Side-chain changes in a minibinder against a bacterial GNAT family N-acetyltransferase

The target was a bacterial GNAT family N-acetyltransferase with the sequence: MKLRIRQISAAETRPLRQRILRPHQTIAELVYPGDDHPQALHLGAFVAEQLTGIASFTPEPCPGVSARAAWRLRGMGVLPDAQRQGYGTALLDAGIHYVKQYGGDLVWCHGRTSALPFYLSYGFVTHGDEFVVPHTGPHYVLVYWIR

The starting binder was: DKKFSQVDWREVIYEAARRAEGIDPEDVELLANGRARRLLLEAEFFDDGSIRKTQVYRVQGRRLLVIVDVRGERVSARLEYLR

The two are predicted to dock like this:
């Protein structure tokens, strides 16, 4: 089966940001800081021309972590029917490669604790303690150093 | 498991530029050093494990197509201006 990762618009990410990540929020509330940054990269994972996963990468410093050029990963998610088929890894691979091209040395996110095994297996590490986000549950700050 | 992250962009771009004809060396430098404006990015993952990354950049008023193919240990790329 052919998997395609494509650059999409910020607007195209928002229905899946809502459906997968924040079903309690309106589309307007799913406009994230940095979505319109000139270097922002919004990615969609497509299977049989259907958008099944998303991830967004934007320049943003990580609080408490000293990096030369940090980038934040937001809106990372894959529809349940498509999970555990390598789509999340493909989104990270494409996005992190792009961040490296632009001189980024760190990708970080607030990753859901339920997804911790996925992030750890890719090579992220936790920074600091677990914290709770209202309505979305426990999270960690997760960091991936680009060498 | 880190197939894209294992591709050295600078090395791949300089290699592709050596093979190409008619690519402005200044455009190559801008592209290789992350100073080109990205217009399009797509990555295709095939059943045999091969990967093709297709990108279009704007450099000094022109559009530059970059195609990177990864198959096993082999990485190849080519550069071409678009009309």
């Amino acid at each position: 089966m052919k998997l395609r990762i494509r650059q999409i618009s910020a607007a195209e990410t928002r229905p899946l940001r809502q459906r997968i990540l924040r079903p309690h929020q309106t589309i307007a509330e799913l406009v994230y800081p940095g979505d319109d940054h000139p270097q922002a990269l919004h990615l969609g994972a497509f299977v049989a021309e259907q958008l099944t996963g998303i991830a967004s990468f934007t320049p943003e410093p990580c609080p408490g972590v000293s990096a030369r050029a940090a980038w934040r990963l937001r809106g990372m998610g894959v529809l349940p029917d498509a999970q555990r088929q390598g789509y999340g890894t493909a989104l990270l691979d494409a996005g992190i490669h792009y961040v490296k091209q632009y001189g980024g040395d760190l990708v970080w996110c607030h990753g859901r604790t339920s997804a911790l095994p996925f992030y750890l297996s890719y090579g992220f590490v936790t920074h600091g303690d677990e914290f709770v986000v209202p309505h979305t549950g426990p999270h960690y700050v997760l960091v991936y150093w680009i060498r | 498991d880190k197939k894209f992250s294992q591709v050295d962009w600078r090395e791949v771009i300089y290699e592709a530029a050596r093979r190409a004809e008619g690519i402005d060396p200044e455009d190559v430098e801008l592209l290789a050093n992350g100073r080109a404006r990205r217009l399009l990015l797509e990555a295709e993952f095939f059943d045999d494990g091969s990967i093709r990354k297709t990108q279009v950049y704007r450099v000094q008023g022109r559009r530059l197509l970059v195609i990177v193919d990864v198959r096993g240990e082999r990485v190849s790329a080519r550069l071409e201006y678009l009309r």

Every structure and every effect on binding described here came from computation rather than measurement.

The first design carried p.Leu41Phe in the binder's first strand, where leucine made backbone hydrogen bonds with target Gln7 and rested against target Leu41 and Tyr98. This variant was predicted to bind about as well as the start, which was retained. The ring reached target Leu43 and Ala94 but left Tyr98, and contacts with target Lys2 were lost elsewhere, so gains and losses may have cancelled.

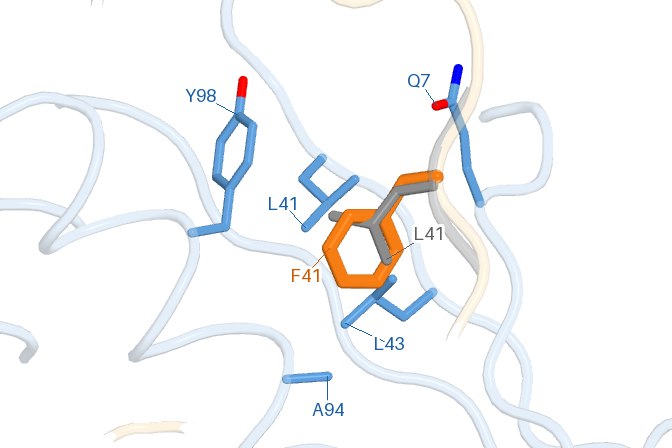
The p.Leu41Phe change, old side chain gray and new one orange, with target Gln7, Leu41, Leu43, Ala94 and Tyr98 in blue. In every panel, a dashed line is a polar contact in that particular model; the description keeps to bonds found in a majority of the models.

In p.Val7Leu + p.Trp9Gln, the binder's loop valine had grazed target His97, and its helical tryptophan had lain against target Gln101. As modelled, the pair impaired binding and was dropped. The binder could not be placed reliably, leaving no contacts to explain why.

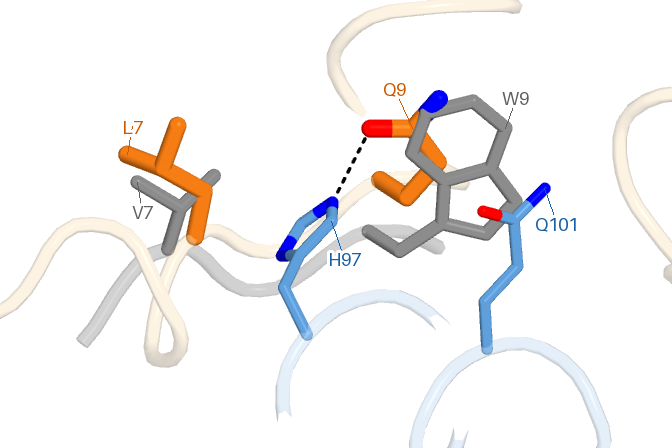
The p.Val7Leu + p.Trp9Gln changes with target His97 and Gln101.

Next, p.Phe4Leu + p.Leu40Thr replaced a loop phenylalanine touching target Asp93, Ala94 and His97, and a strand leucine brushing target Gln7. Bearing both, the binder was predicted to bind more strongly and became the best design so far. Leu4 kept the Asp93 and His97 contacts, Thr40 stayed peripheral, and the backbone of binder Val7 gained a hydrogen bond to target Lys100. The loop may have settled better, though neither change was tested alone.

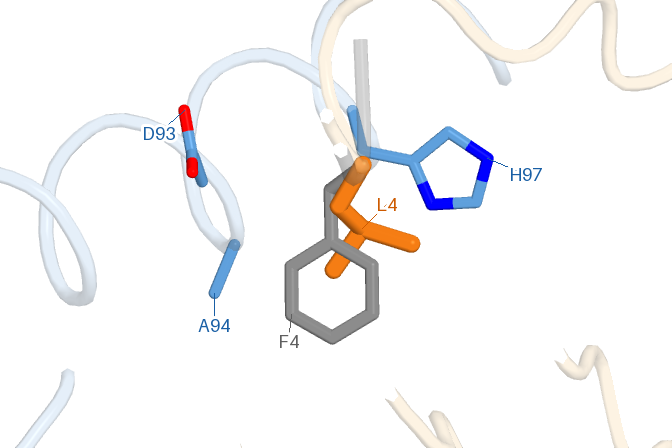
The p.Phe4Leu change with target Asp93, Ala94 and His97.

The pair p.Val7Tyr + p.Glu42Ile altered that valine, now resting on target His97, and a strand glutamate salt-bridged to target Arg4. Computed binding deteriorated, and both were discarded. Tyr7 hydrogen-bonded to His97 but lost the Lys100 bond, while Ile42 touched Arg4 without pairing its charge. Either loss could have mattered.

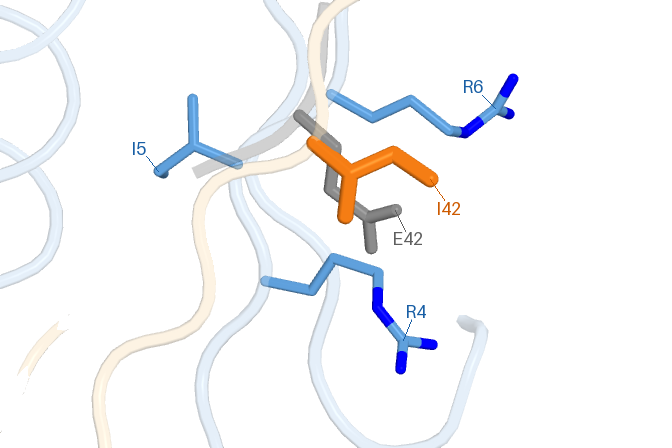
The p.Glu42Ile change beside target Arg4, Ile5 and Arg6.

The design p.Val7Gln + p.Leu39Tyr changed the same valine, held by target His97 and Lys100, and a strand leucine skimming target Gln7. With these in place, predicted binding fell sharply, and neither was kept. No dependable arrangement of the complex emerged, so the cause remained unclear.

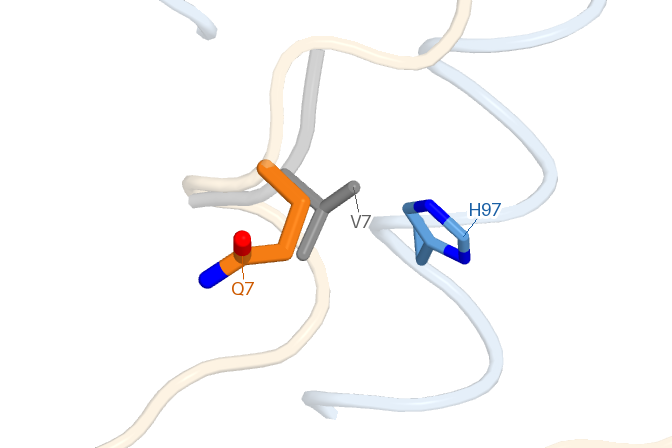
The p.Val7Gln change beside target His97.

In the binder's second strand, p.Tyr57Phe replaced a tyrosine hydrogen-bonded to target Gln101. The variant was predicted to bind better and was carried forward. Phe57 only grazed target Gln101 and Tyr102, while the backbone of binder Leu39 gained a bond to target Gln7. Perhaps the hydroxyl's hydrogen bond had not repaid the cost of shedding water.

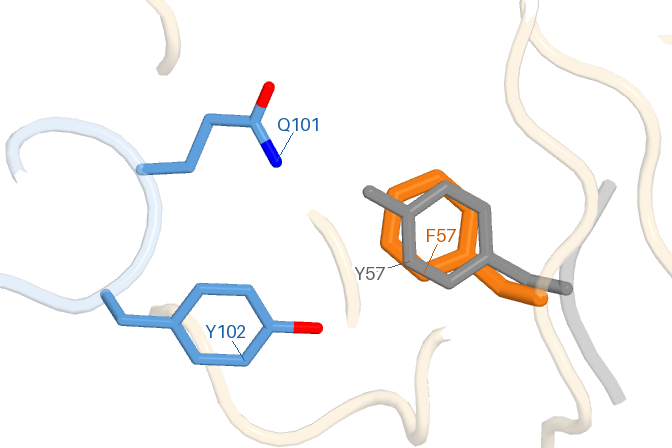
The p.Tyr57Phe change with target Gln101 and Tyr102.

The change p.Lys3His concerned a loop lysine lightly touching target Asp93 and Tyr122. In the model it appeared to impair binding, so lysine stayed. His3 brushed only Asp93, and binder Lys53 lost a bond to target Gln101. These contacts explained little, although a positive charge near the aspartate may have been useful.

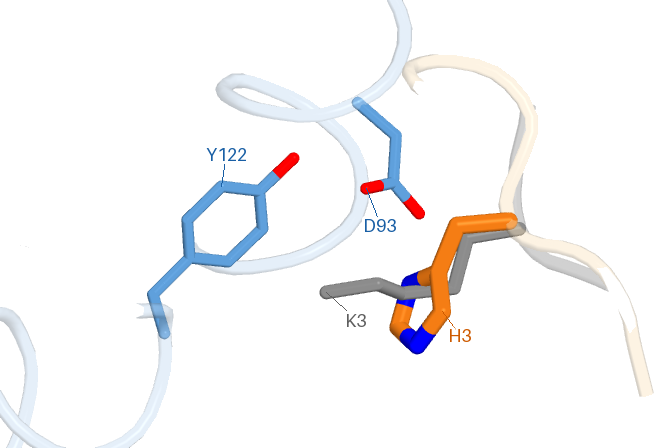
The p.Lys3His change near target Asp93 and Tyr122.

In p.Ser5His + p.Leu41Ile, the loop serine had touched target Ile96 and hydrogen-bonded to Tyr122, and the leucine had met target Gln7, Leu41 and Tyr98. This binder was expected to bind less strongly and was set aside. Ile41 kept the leucine's contacts, and His5 added bonds to target Asp93 and Tyr144, while binder Lys53 lost its Gln101 bond. Extra hydrogen bonds evidently did not guarantee a better fit.

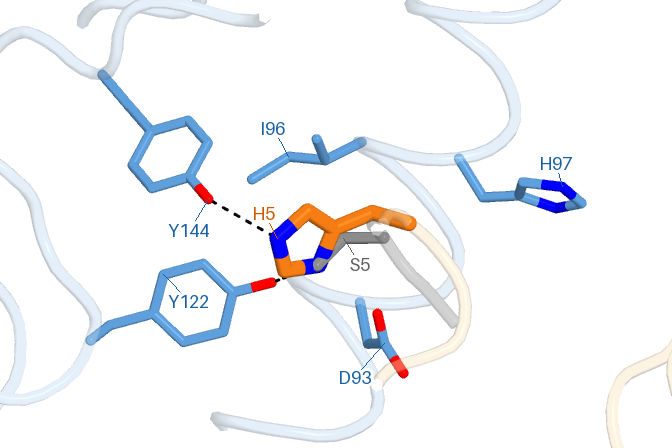
The p.Ser5His change among target Asp93, Ile96, Tyr122 and Tyr144.

The first-strand pair p.Leu39Ala + p.Ala43Leu altered residues whose backbones bonded to target Gln7 and Ile5, respectively. Predicted binding deteriorated greatly, and the pair was rejected. Binder Leu43 pressed against target Ile5 and Ala94, but binder positions 39 and 41 each lost a bond to Gln7. The larger side chain may have wedged the paired strands slightly apart.

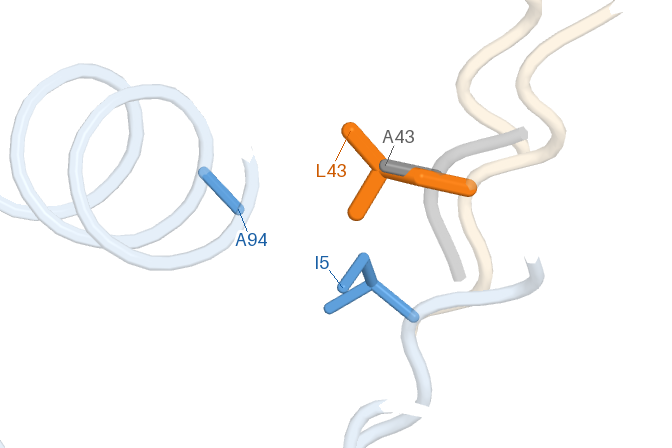
The p.Ala43Leu change with target Ile5 and Ala94.

The design p.Lys3Tyr + p.Gln55Thr replaced the lysine near target Asp93 and Tyr122, and a second-strand glutamine bonded to target Gln101. With both in place, modelled binding fell, and neither was retained. Tyr3 merely skimmed target Thr89 and Asp93, and Thr55 made no lasting contact. Losing the charge or the glutamine's reach may have outweighed new loop backbone bonds to Asp93.

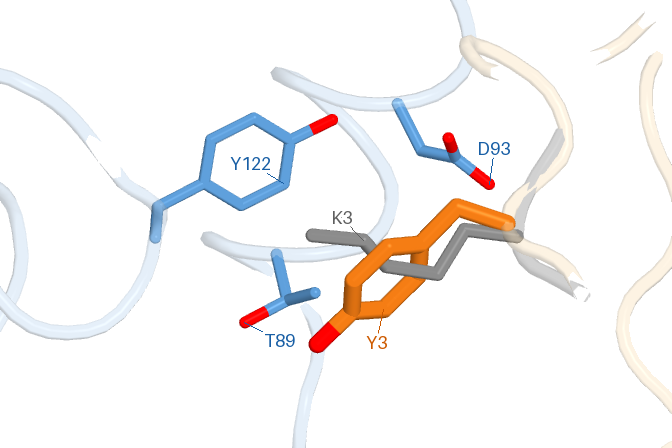
The p.Lys3Tyr change near target Thr89, Asp93 and Tyr122.

The change p.Leu41Phe was then made in the binder carrying Leu4, Thr40 and Phe57, where leucine still met target Gln7, Leu41 and Tyr98. This variant was predicted to bind far better and became the best design so far. The ring kept those partners and added target Leu43, Ala94 and His97. It apparently now spanned a largely hydrophobic patch between the target's strands and helix, suggesting that its value depended on the earlier changes.

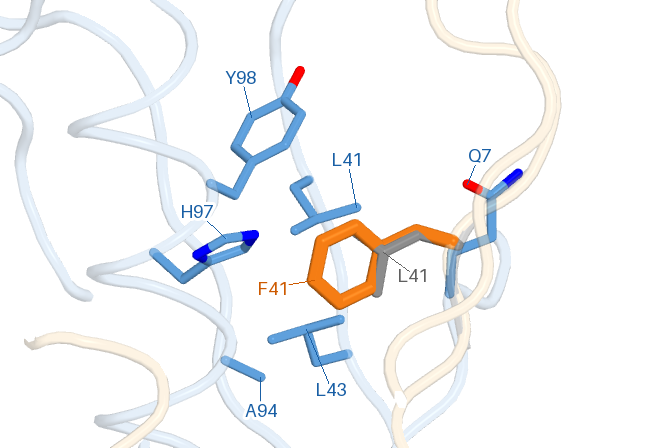
The p.Leu41Phe change among target Gln7, Leu41, Leu43, Ala94, His97 and Tyr98.

In the loop, p.Val7Ser + p.Asp8Arg replaced the valine contacting target His97 and Lys100, and an aspartate grazing Lys100. As modelled, the pair severely impaired binding and was dropped. The binder's position was uncertain, so lost nonpolar contact and repulsion from Lys100 were only possible explanations.

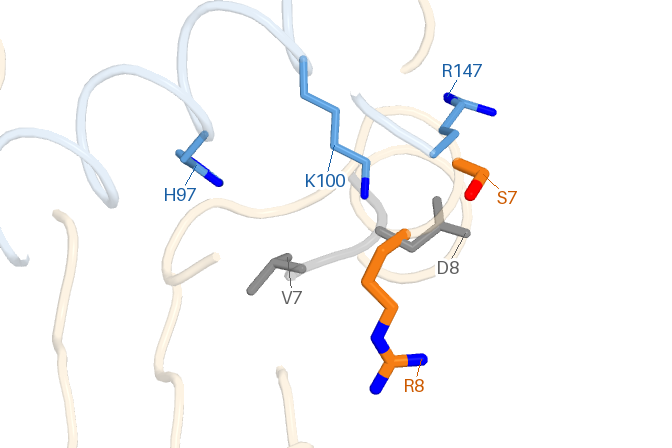
The p.Val7Ser + p.Asp8Arg variant laid onto the earlier design's pose, with target His97, Lys100 and Arg147.

The pair p.Leu4Ala + p.Phe45Val shortened a loop leucine lying on target Ala94 and His97, and a strand phenylalanine covering target Leu3, Ile5 and Ala90. The resulting binder was predicted to bind far less strongly and was discarded. It had no trustworthy placement, plausibly because two hydrophobic contacts had been trimmed at once.

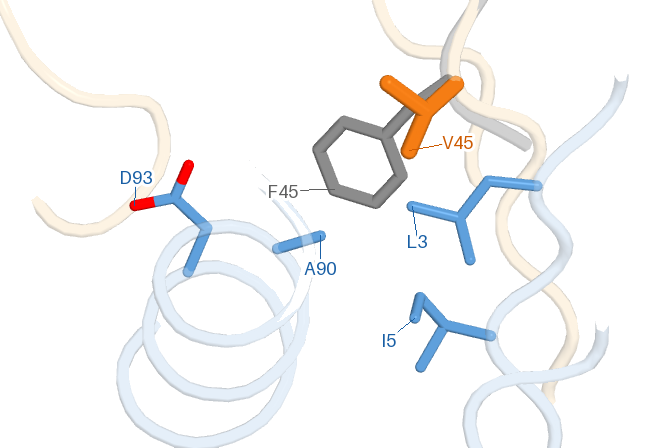
The p.Phe45Val change with target Leu3, Ile5, Ala90 and Asp93.

In p.Lys3Met + p.Trp9Ser, the lysine had brushed target Asp93 and Tyr122, and the tryptophan had rested on target Gln101. Computed binding deteriorated markedly, and neither change was kept. Met3 settled against Asp93 and Tyr122, but Ser9 scarcely reached the target, and binder Val7 lost its Lys100 bond. The large indole ring may have been bracing the loop.

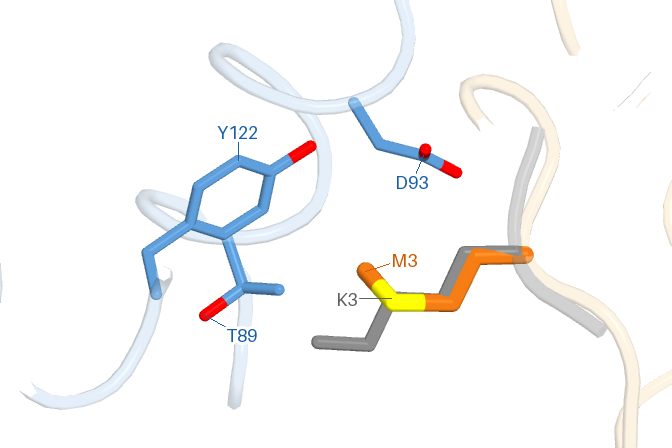
The p.Lys3Met change near target Thr89, Asp93 and Tyr122.

The second-strand change p.Lys53Ser replaced a lysine that lay against target His97 and hydrogen-bonded to it. With serine in place, predicted binding stayed about level, and lysine was retained. Ser53 still bonded to His97, suggesting that length and charge mattered little here.

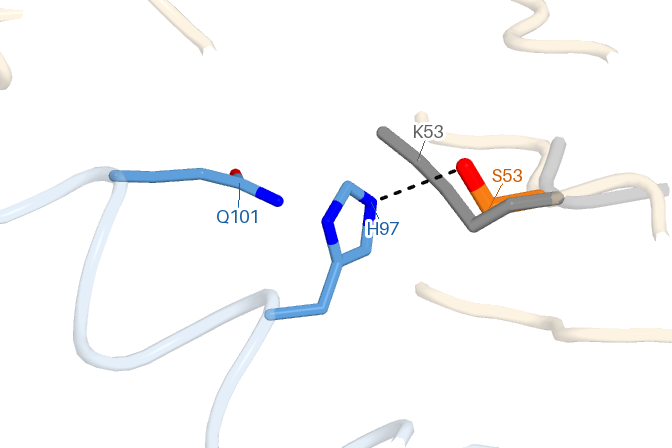
The p.Lys53Ser change beside target His97 and Gln101.

The design p.Phe41Gln + p.Phe45Tyr altered two binder rings, one on the patch around target Leu43 and Tyr98, the other on target Leu3, Ile5 and Ala90. It was predicted to bind far worse and was rejected. Tyr45 kept its packing and added bonds to target Ala90 and Asp93, whereas Gln41 only touched Gln7, its backbone bonds gone. The vacated patch seemed the likelier cause, though the changes were not separated.

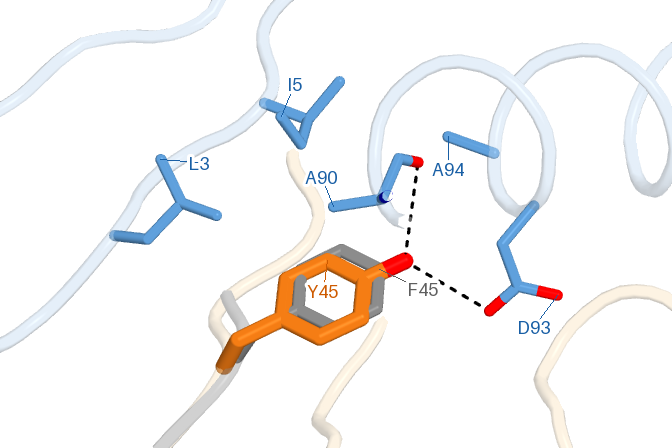
The p.Phe45Tyr change among target Leu3, Ile5, Ala90 and Asp93.

The first-strand pair p.Arg38Ser + p.Glu44Gln replaced an arginine hydrogen-bonded to target Gln7, Ala40, Tyr98 and Tyr102, and a glutamate salt-bridged to target Lys2 and Arg4. In the model it appeared to enhance binding, and both changes were kept. Ser38 retained only packing against Tyr98 and the backbone bond to Tyr102, while Gln44 touched target Met1. Binder Ser5 gained a backbone bond to target Lys100, and binder Glu42 met target Arg6. The contacts did not clearly explain the gain, though exposed charged interactions often contribute little.

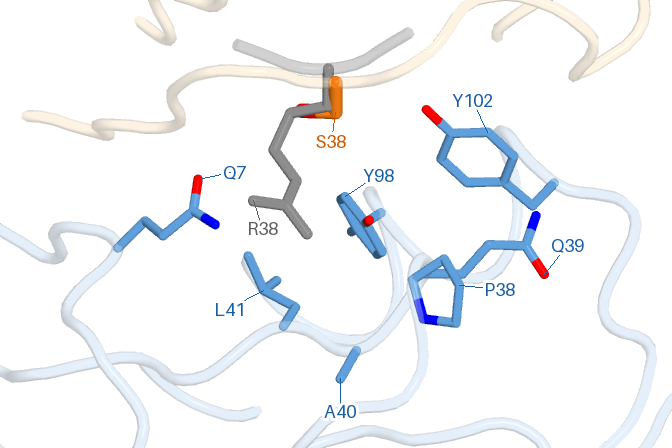
The p.Arg38Ser change with target Gln7, Ala40, Leu41, Tyr98 and Tyr102.

The best design overall carried p.Phe4Leu + p.Arg38Ser + p.Leu40Thr + p.Leu41Phe + p.Glu44Gln + p.Tyr57Phe. Its interface was modelled with confidence, and it was predicted to bind far better than the start. Its sequence was: DKKLSQVDWREVIYEAARRAEGIDPEDVELLANGRARSLTFEAQFFDDGSIRKTQVFRVQGRRLLVIVDVRGERVSARLEYLR

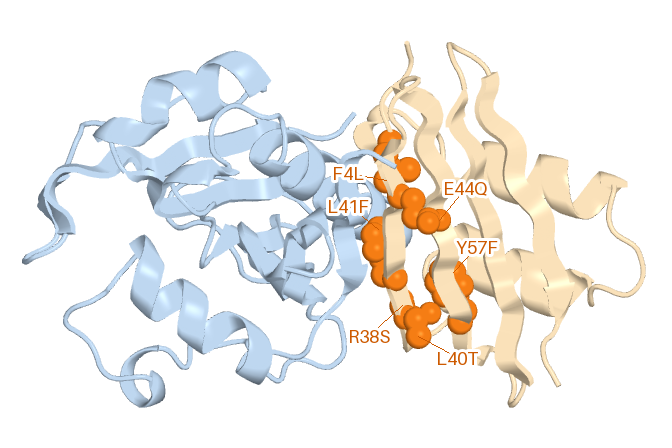
The whole final complex, target pale blue and binder pale orange, with side chains differing from the start as orange spheres.

The predictions favored a binder strand whose positions 41, 43 and 45 paired backbone to backbone with target Gln7, Ile5 and Leu3. Phenylalanine suited positions 41 and 45, with a small alanine between them, although Phe41 paid off only after other changes. Along the target helix, they favored binder Leu4, Ser5, Val7 and Trp9, with Lys3 near target Asp93, a hydrogen-bonding residue at 53 and Gln55 reaching target Gln101. Phenylalanine was preferred to tyrosine at 57, and binder Glu42 stayed paired with target Arg4, while the charges at 38 and 44 were dispensable together.

The predictions disfavored designs that shrank the hydrophobic side chains at 4, 9 and 45 to alanine, serine and valine, made 41 polar, enlarged 43, or replaced Lys3 or Val7. Most of these warnings came from paired changes, so the share of each position remained uncertain. Overall, nonpolar packing that preserved the strand pairing was a better guide to predicted binding than added side-chain hydrogen bonds.